# Interface mutations in a minibinder against the Shewanella amazonensis HflD homolog

The starting design was an 82-residue minibinder that set its first helix and third strand against the high frequency lysogenization protein HflD homolog of Shewanella amazonensis. Nothing was assayed; all structures and effects on binding were computed.

Target sequence: MSQMQARTMAFAGILQALAQVQYIARHGDSDTDAMAASFNTIMVTNPEQPEDVYADKDQLRVGYKWILNQLGDGESKDVEMTRYLVGLLALERKLSRSNAALGMLSERINQIHRQLNHFAITDEQVIANLASIYSDIISNLGPKLQITGNPNVLQRPLVQQKIRALLLAAMRSAVLWRQLGGKRRHLVFARKAIVDTAKKNLTL

Starting design: GIEELIEILDNFVAERIEEKDVDDEEIKKEVIEILKKFFKHMNYEFKVEIDRNPEKGMVDVYVYAYKDGKEVGIITIPILQF

Backbone model:
């Protein structure tokens, strides 16, 4: 897989996780397979190659379709998804510059590995632990993400925990995207190359 | 349509609430201006309230719509800070 293909795959991982945040904030419903796909990316800390982070290729296709929607030629861009993406990338920039935060993150993820000996990745105890990692380490690095949705849904504690865990998964993909040479300016000035790569990745 | 308006308001408020040195009364005026443009010629009156709960990381913006002095609708814009 070329660096451009792997970079676009990491970007699809970001959007696949953020799409779940948007859906859950609006509806309160969650897809266990989609959540597992995102949460499992967090647990792959030393991949031999970038594509090893993304084991569920079917779930990743959701992210590629979002790339086409947000960067393609269509008229119907989702402004909310753009706002979430921009906010997430701002937090990732702060994370990339904090050795203390990166160290704490690594230690907390190792603790989750031990928890998985007894629990599935989508069990509520694991979701709560993933959510606490986001709130303890990521949320305070910079301006908080402003999530909107259905008022009755957003107030539910389990919904909030799922959103935090998914934001951590989006952050994992954002870190990989930056490591693979992803830059915010590419989302403005290099859209065609990203879109063409996403279309290629969707077909094979 | 009304769903497009809600999306516009959601995104506007989320960005404005985040800004440094924000004045809630300015946000209310701006929301009312968006509503007046959207409902031009419909003879609605609007009232906006902002409820901040920093302990829960929540900001709720309520838009009350009136016609002929009667409340005819409420839009709630929930913002949860993560």
């Amino acid at each position: 897989m070329s660096q451009m293909q792997a970079r676009t795959m990491a970007f699809a991982g970001i959007l696949q996780a953020l799409a779940q945040v948007q859906y859950i904030a609006r509806h309160g419903d969650s897809d266990t397979d989609a959540m597992a796909a995102s949460f499992n990316t967090i647990m792959v800390t030393n991949p031999e190659q970038p594509e090893d982070v993304y084991a569920d290729k079917d779930q990743l296709r959701v992210g590629y379709k979002w790339i086409l929607n947000q960067l393609g030629d269509g008229e119907s861009k989702d402004v909310e998804m753009t706002r979430y993406l921009v906010g997430l990338l701002a937090l990732e920039r702060k994370l990339s510059r904090s050795n203390a935060a990166l160290g704490m993150l690594s230690e907390r993820i190792n603790q989750i590995h031990r928890q998985l000996n007894h629990f599935a990745i989508t069990d509520e105890q694991v979701i709560a632990n993933l959510a606490s990692i986001y709130s303890d380490i990521i949320s305070n690095l910079g301006p908080k993400l402003q999530i909107t949705g259905n008022p009755n849904v957003l107030q539910r504690p389990l919904v909030q925990q799922k959103i935090r865990a998914l934001l951590l998964a989006a952050m994992r993909s954002a870190v990989l995207w930056r490591q693979l040479g992803g830059k915010r300016r590419h989302l403005v000035f290099a859209r065609k190359a990203i879109v063409d790569t996403a279309k290629k990745n969707l077909t094979l | 349509g009304i769903e497009e308006l809600i999306e516009i308001l959601d995104n506007f408020v989320a960005e404005r609430i985040e800004e440094k040195d924000v004045d809630d009364e300015e946000i209310k005026k701006e929301v009312i201006e968006i509503l007046k443009k959207f409902f031009k010629h419909m003879n609605y009156e609007f009232k906006v309230e902002i409820d901040r709960n920093p302990e829960k990381g929540m900001v709720d913006v309520y838009v009350y719509a009136y016609k002929d002095g009667k409340e005819v609708g409420i839009i709630t814009i929930p913002i949860l800070q993560f």

The binder's strand paired with a target strand through backbone hydrogen bonds, from Leu80 to target Ile147 and from Phe82 to target Leu145. The C-terminal Phe82 side chain lay among target Ile147, Gln160, Ile163, Arg164 and Leu167, while binder Ile79 and Gln81 met target Gln146. On the binder's helix, Asn11, Ala14 and Glu15 gathered around target Arg83. Each design below was built from, and compared with, the best one so far, termed the incumbent.

## I79Q/Q81D/F82M

When I79Q/Q81D/F82M was applied, predicted binding went down. The mutations replaced both strand residues that met target Gln146, along with the terminal aromatic ring. The variant could not be placed reliably, so its new contacts and the role of each mutation remained unknown.

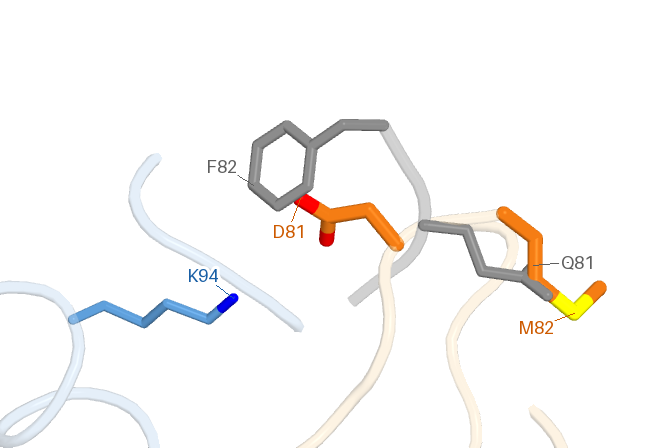
F82M and Q81D near target Lys94, with the old binder laid onto the new pose, old side chains in gray, new ones in orange and the target in blue. Dashes in these pictures mark polar contacts in a single prediction; some don't hold up in repeat predictions, and the text doesn't count them.

## N11R

Binding was next modelled for N11R, and the result was a loss relative to the incumbent. Binder Asn11 had touched target Val79 and hydrogen-bonded to target Arg83. No dependable arrangement emerged for the mutant, but a long cationic side chain may have been unwelcome beside that arginine.

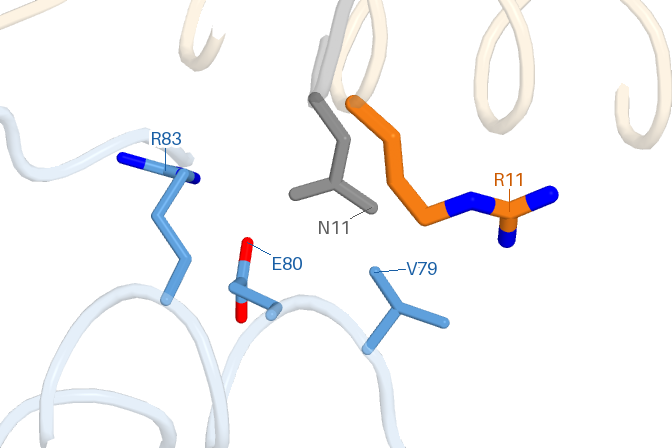
N11R with target Val79, Glu80 and Arg83.

## E7R/T76F/I79T

With E7R/T76F/I79T in place, the binder was predicted to underperform the incumbent. Glu7 had been near the like-charged target Asp78, Thr76 against target Pro151, and Ile79 against target Gln146. The new geometry was uncertain, leaving added bulk at position 76 and polarity at 79 as possible causes only.

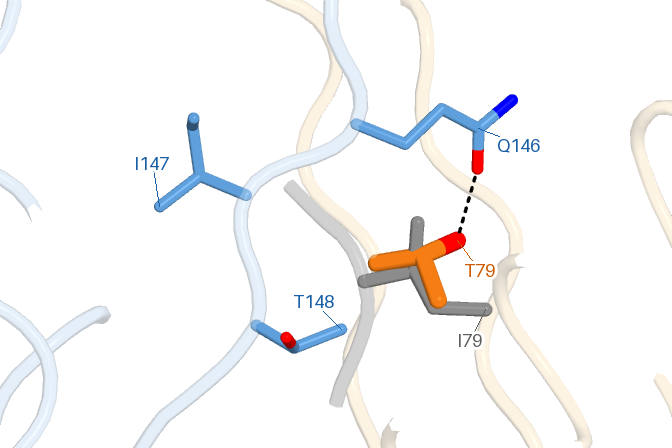
I79T with target Gln146, Ile147 and Thr148.

## I79N/Q81T/F82V

The computed consequence of I79N/Q81T/F82V was a large gain, and this design became the incumbent. Val82 kept the backbone bonds of Phe82, added one to target Ser139, and exchanged packing against target Gln160 and Ile163 for Leu145. Thr81 retained the hydrogen bond to target Gln146 and gained a backbone bond to target Arg164, whereas Asn79 only grazed the target strand. Elsewhere, binder Ile17, Lys56 and Met58 reached target Gln146, Gln160 and Leu154, respectively. A compact terminal residue may have seated the strand better, although no mutation was isolated.

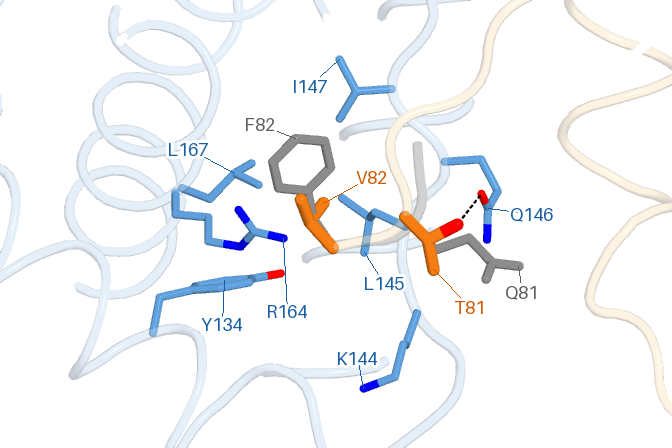
F82V and Q81T with target Tyr134, Lys144 through Ile147, Arg164 and Leu167.

## D10Y/P78F/L80Q

When D10Y/P78F/L80Q was introduced, expected binding fell sharply. Asp10 had touched target Thr148, Pro78 had rested on target Pro151 and Leu154, and Leu80 on target Leu154, Gln160 and Ile163. The new contacts could not be established. Large rings may have crowded the interface, or glutamine may have been too polar for the leucine's largely hydrophobic site.

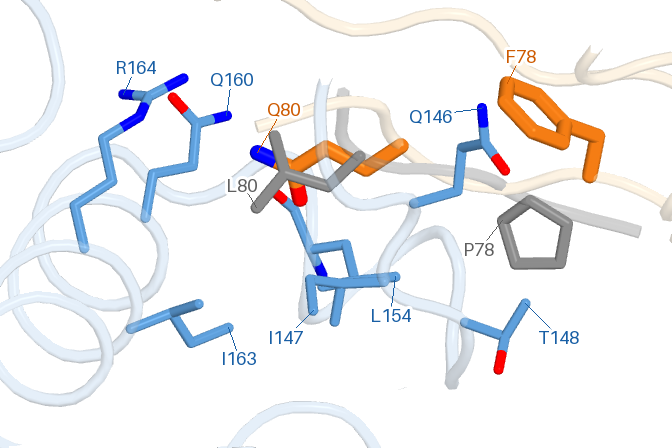
L80Q and P78F with target Gln146 through Thr148, Leu154, Gln160, Ile163 and Arg164.

## N11E/A14H

Binding was modelled for N11E/A14H, and the result was a large loss. Binder Asn11 and Ala14 had both met target Arg83, and their replacements had no well-defined placement. Histidine may have been too large for the alanine's site, but its effect could not be separated from that of the glutamate.

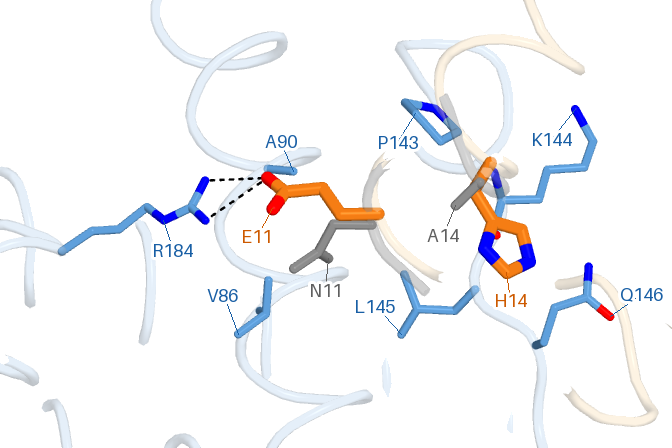
A14H and N11E, with the old binder laid onto the new pose, near target Val86, Ala90, Pro143 through Gln146 and Arg184.

## V82I

With V82I in place, the binder was predicted to fall far short of the incumbent. Val82 had nestled among target Leu145, Ile147, Arg164 and Leu167, whereas the mutant had no trustworthy bound arrangement. Such sensitivity to one extra carbon suggested that the site depended on shape as well as hydrophobicity.

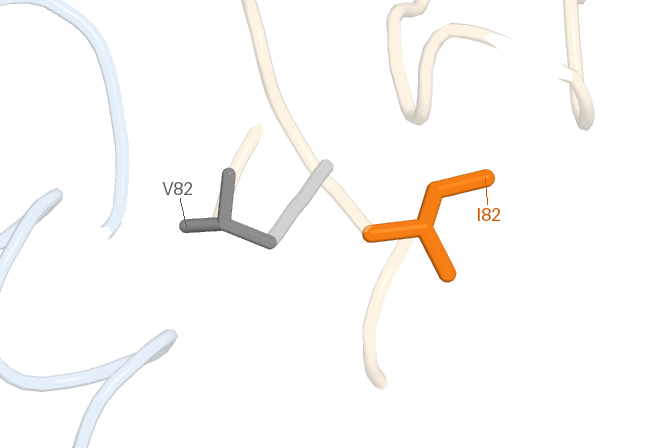
V82I, with the old binder laid onto the new pose and no target residue near enough to draw.

## N79V

The predicted consequence of N79V was a gain, and the mutation was carried forward. Binder Val79 packed against target Gln146, which asparagine had only brushed. Binder Pro78 also reached target Gly149, although Ile17 lost contact with target Gln146 and Leu80 with target Ile163. Valine's branched side chain favors strand geometry, which probably suited this paired segment.

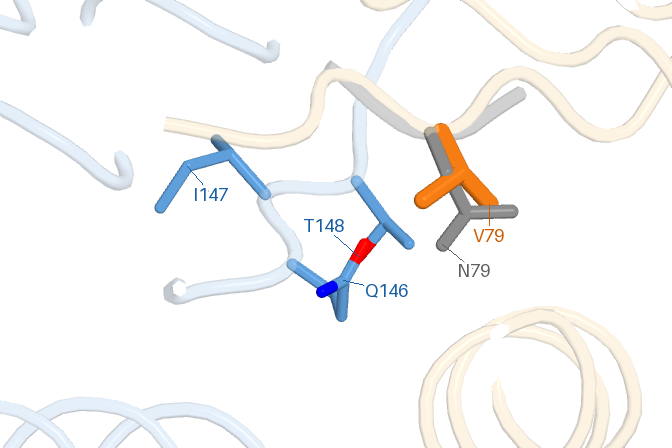
N79V with target Gln146, Ile147 and Thr148.

## E7R

When E7R was applied alone, computed binding went up, giving a new incumbent. Glu7 had by then no persistent target contact, and Arg7 lay near the like-charged target Arg26, so the contacts did not explain the gain. The result suggested that the earlier loss with E7R/T76F/I79T came from the strand mutations, although the background differed.

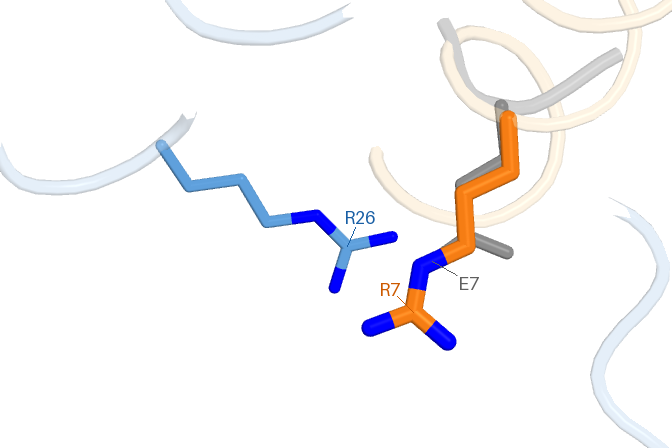
E7R with target Arg26.

## R7Q/N11A/V82L

Binding was computed for R7Q/N11A/V82L, and the result was a large loss relative to the incumbent. Gln7 made no lasting contact, and Ala11 gave up the hydrogen bond to target Arg83. Leu82 reached target Ile163 but lost packing against target Leu145 and the backbone bond to Ser139. Binder Ala14 and Thr81 also disengaged from target Arg83 and Gln146, respectively. Either the helix or the strand changes could have been responsible.

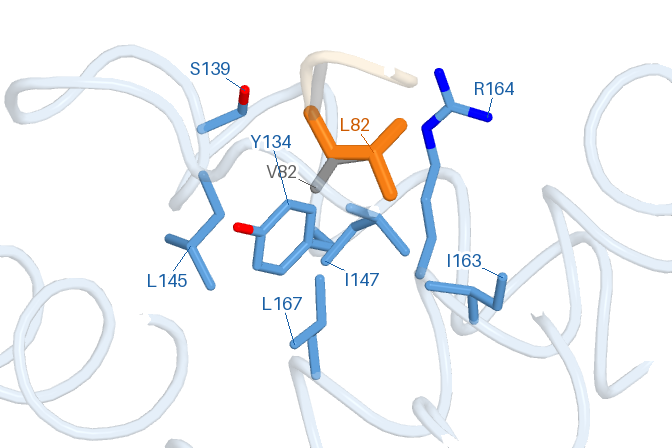
V82L with target Tyr134, Ser139, Leu145, Ile147, Ile163, Arg164 and Leu167.

## P78D

With P78D in place, the binder was expected to underperform the incumbent. Proline had lain against target Gly149, Pro151 and Leu154, of which aspartate kept only Pro151, and binder Met58 also lost target Leu154. New salt bridges from binder Arg7 to target Asp78 and Glu80 did not compensate. A carboxylate seemed poorly matched to this nonpolar patch.

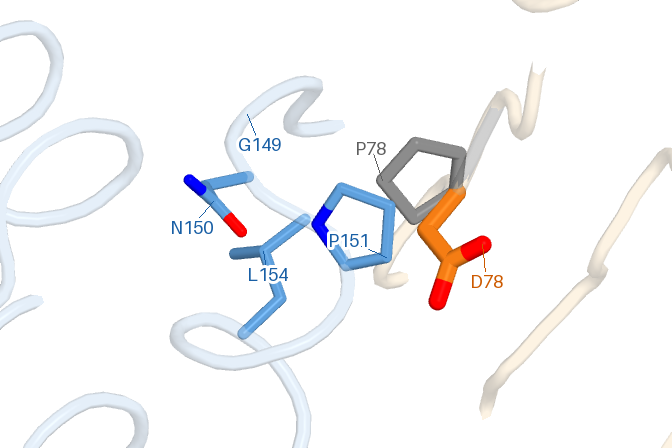
P78D with target Gly149, Asn150, Pro151 and Leu154.

## V79Q

The modelled consequence of V79Q was a loss. Glutamine merely skimmed the target strand where valine had packed against Gln146. Binder Ala14, Ile17 and Glu18 gained contacts with that target residue, but these apparently did not replace a hydrophobic, strand-favoring side chain.

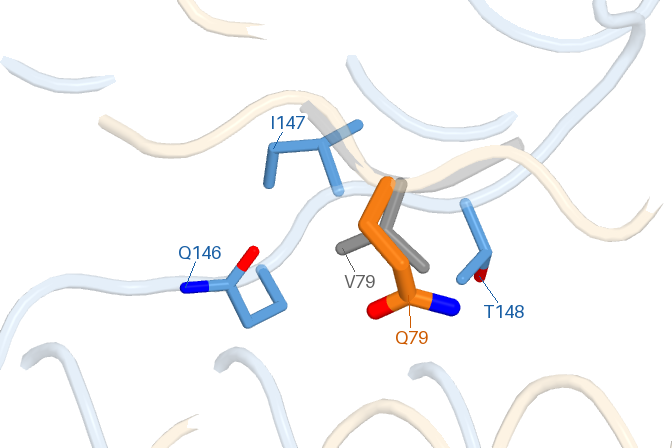
V79Q with target Gln146, Ile147 and Thr148.

## E15L/T81Q

When E15L/T81Q was applied, predicted binding rose slightly, and both mutations were kept. Leu15 leaned on target Arg83 as glutamate had, and the restored Gln81 preserved threonine's contacts with target Lys144 and Gln146. Binder Leu80 regained target Ile163. The small gain could not be assigned to either mutation.

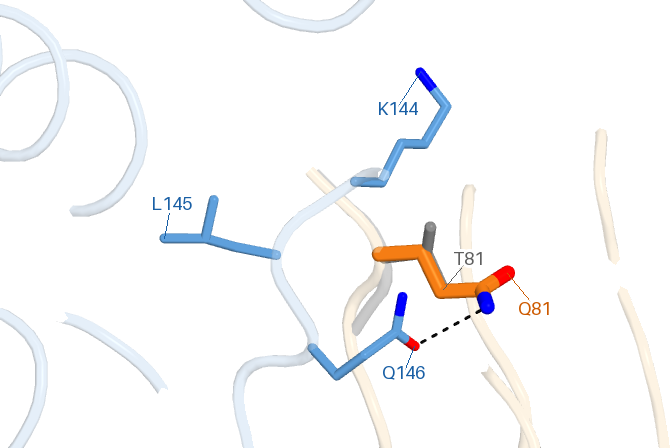
T81Q with target Lys144, Leu145 and Gln146.

## N11E/V79N

Binding was modelled for N11E/V79N, and the result was a large loss. Glu11 formed a salt bridge with target Arg83 in place of the neutral hydrogen bond, but also approached the like-charged target Glu80. Asn79 again made only glancing contact with target Gln146. Undoing the favorable N79V probably contributed, and repulsion at position 11 may have added to the cost.

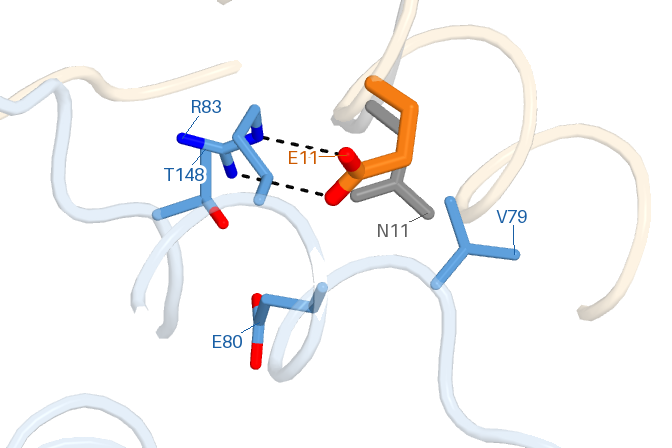
N11E with target Val79, Glu80, Arg83 and Thr148.

## D10L

With D10L in place, the binder was predicted to underperform the incumbent. Leucine kept the contact with target Thr148 and removed a negative charge near target Glu80, while binder Arg7 left target Arg26. These contacts did not account for the loss.

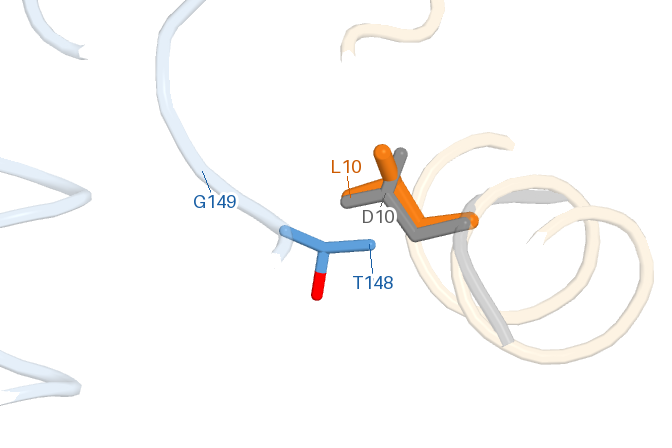
D10L with target Thr148 and Gly149.

## The final design and the target's preferences

The best design was the one produced by E15L/T81Q. It differed from the start by E7R/E15L/I79V/F82V and was predicted to bind far better, with a confidently modelled interface.

Final design: GIEELIRILDNFVALRIEEKDVDDEEIKKEVIEILKKFFKHMNYEFKVEIDRNPEKGMVDVYVYAYKDGKEVGIITIPVLQV

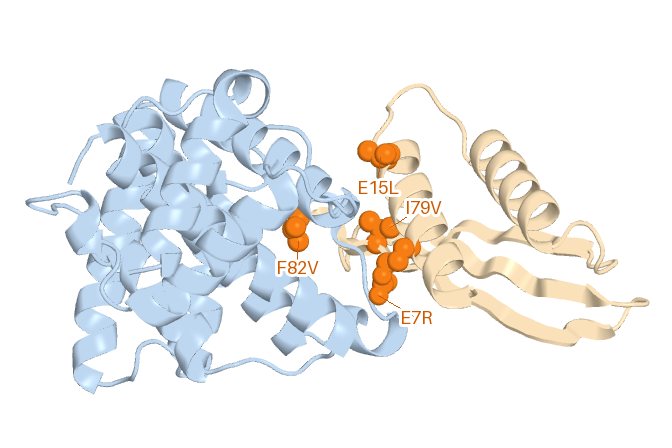
The final complex, with the target in pale blue, the binder in pale orange and side chains that differ from the start as orange spheres.

The predictions favored a C-terminal binder strand paired with target Leu145 through Ile147. Its preferred side chains were proline at 78 against target Pro151 and Leu154, valine at 79 against target Gln146, leucine at 80, and glutamine or threonine at 81 to hydrogen-bond with that same glutamine. Compact valine suited position 82, where even isoleucine was strongly disfavored. The substitutions to avoid were aspartate at 78, amides at 79 and larger residues at 82.

On the binder's helix, the predictions favored neutral Asn11 hydrogen-bonded to target Arg83, with Ala14 and Leu15 alongside. Every design with a charge or alanine at 11 fared worse, though only arginine was tried alone. Arg7 and Asp10 were both preferred despite nearby like charges on the target, so such proximity alone was a poor reason to replace a residue.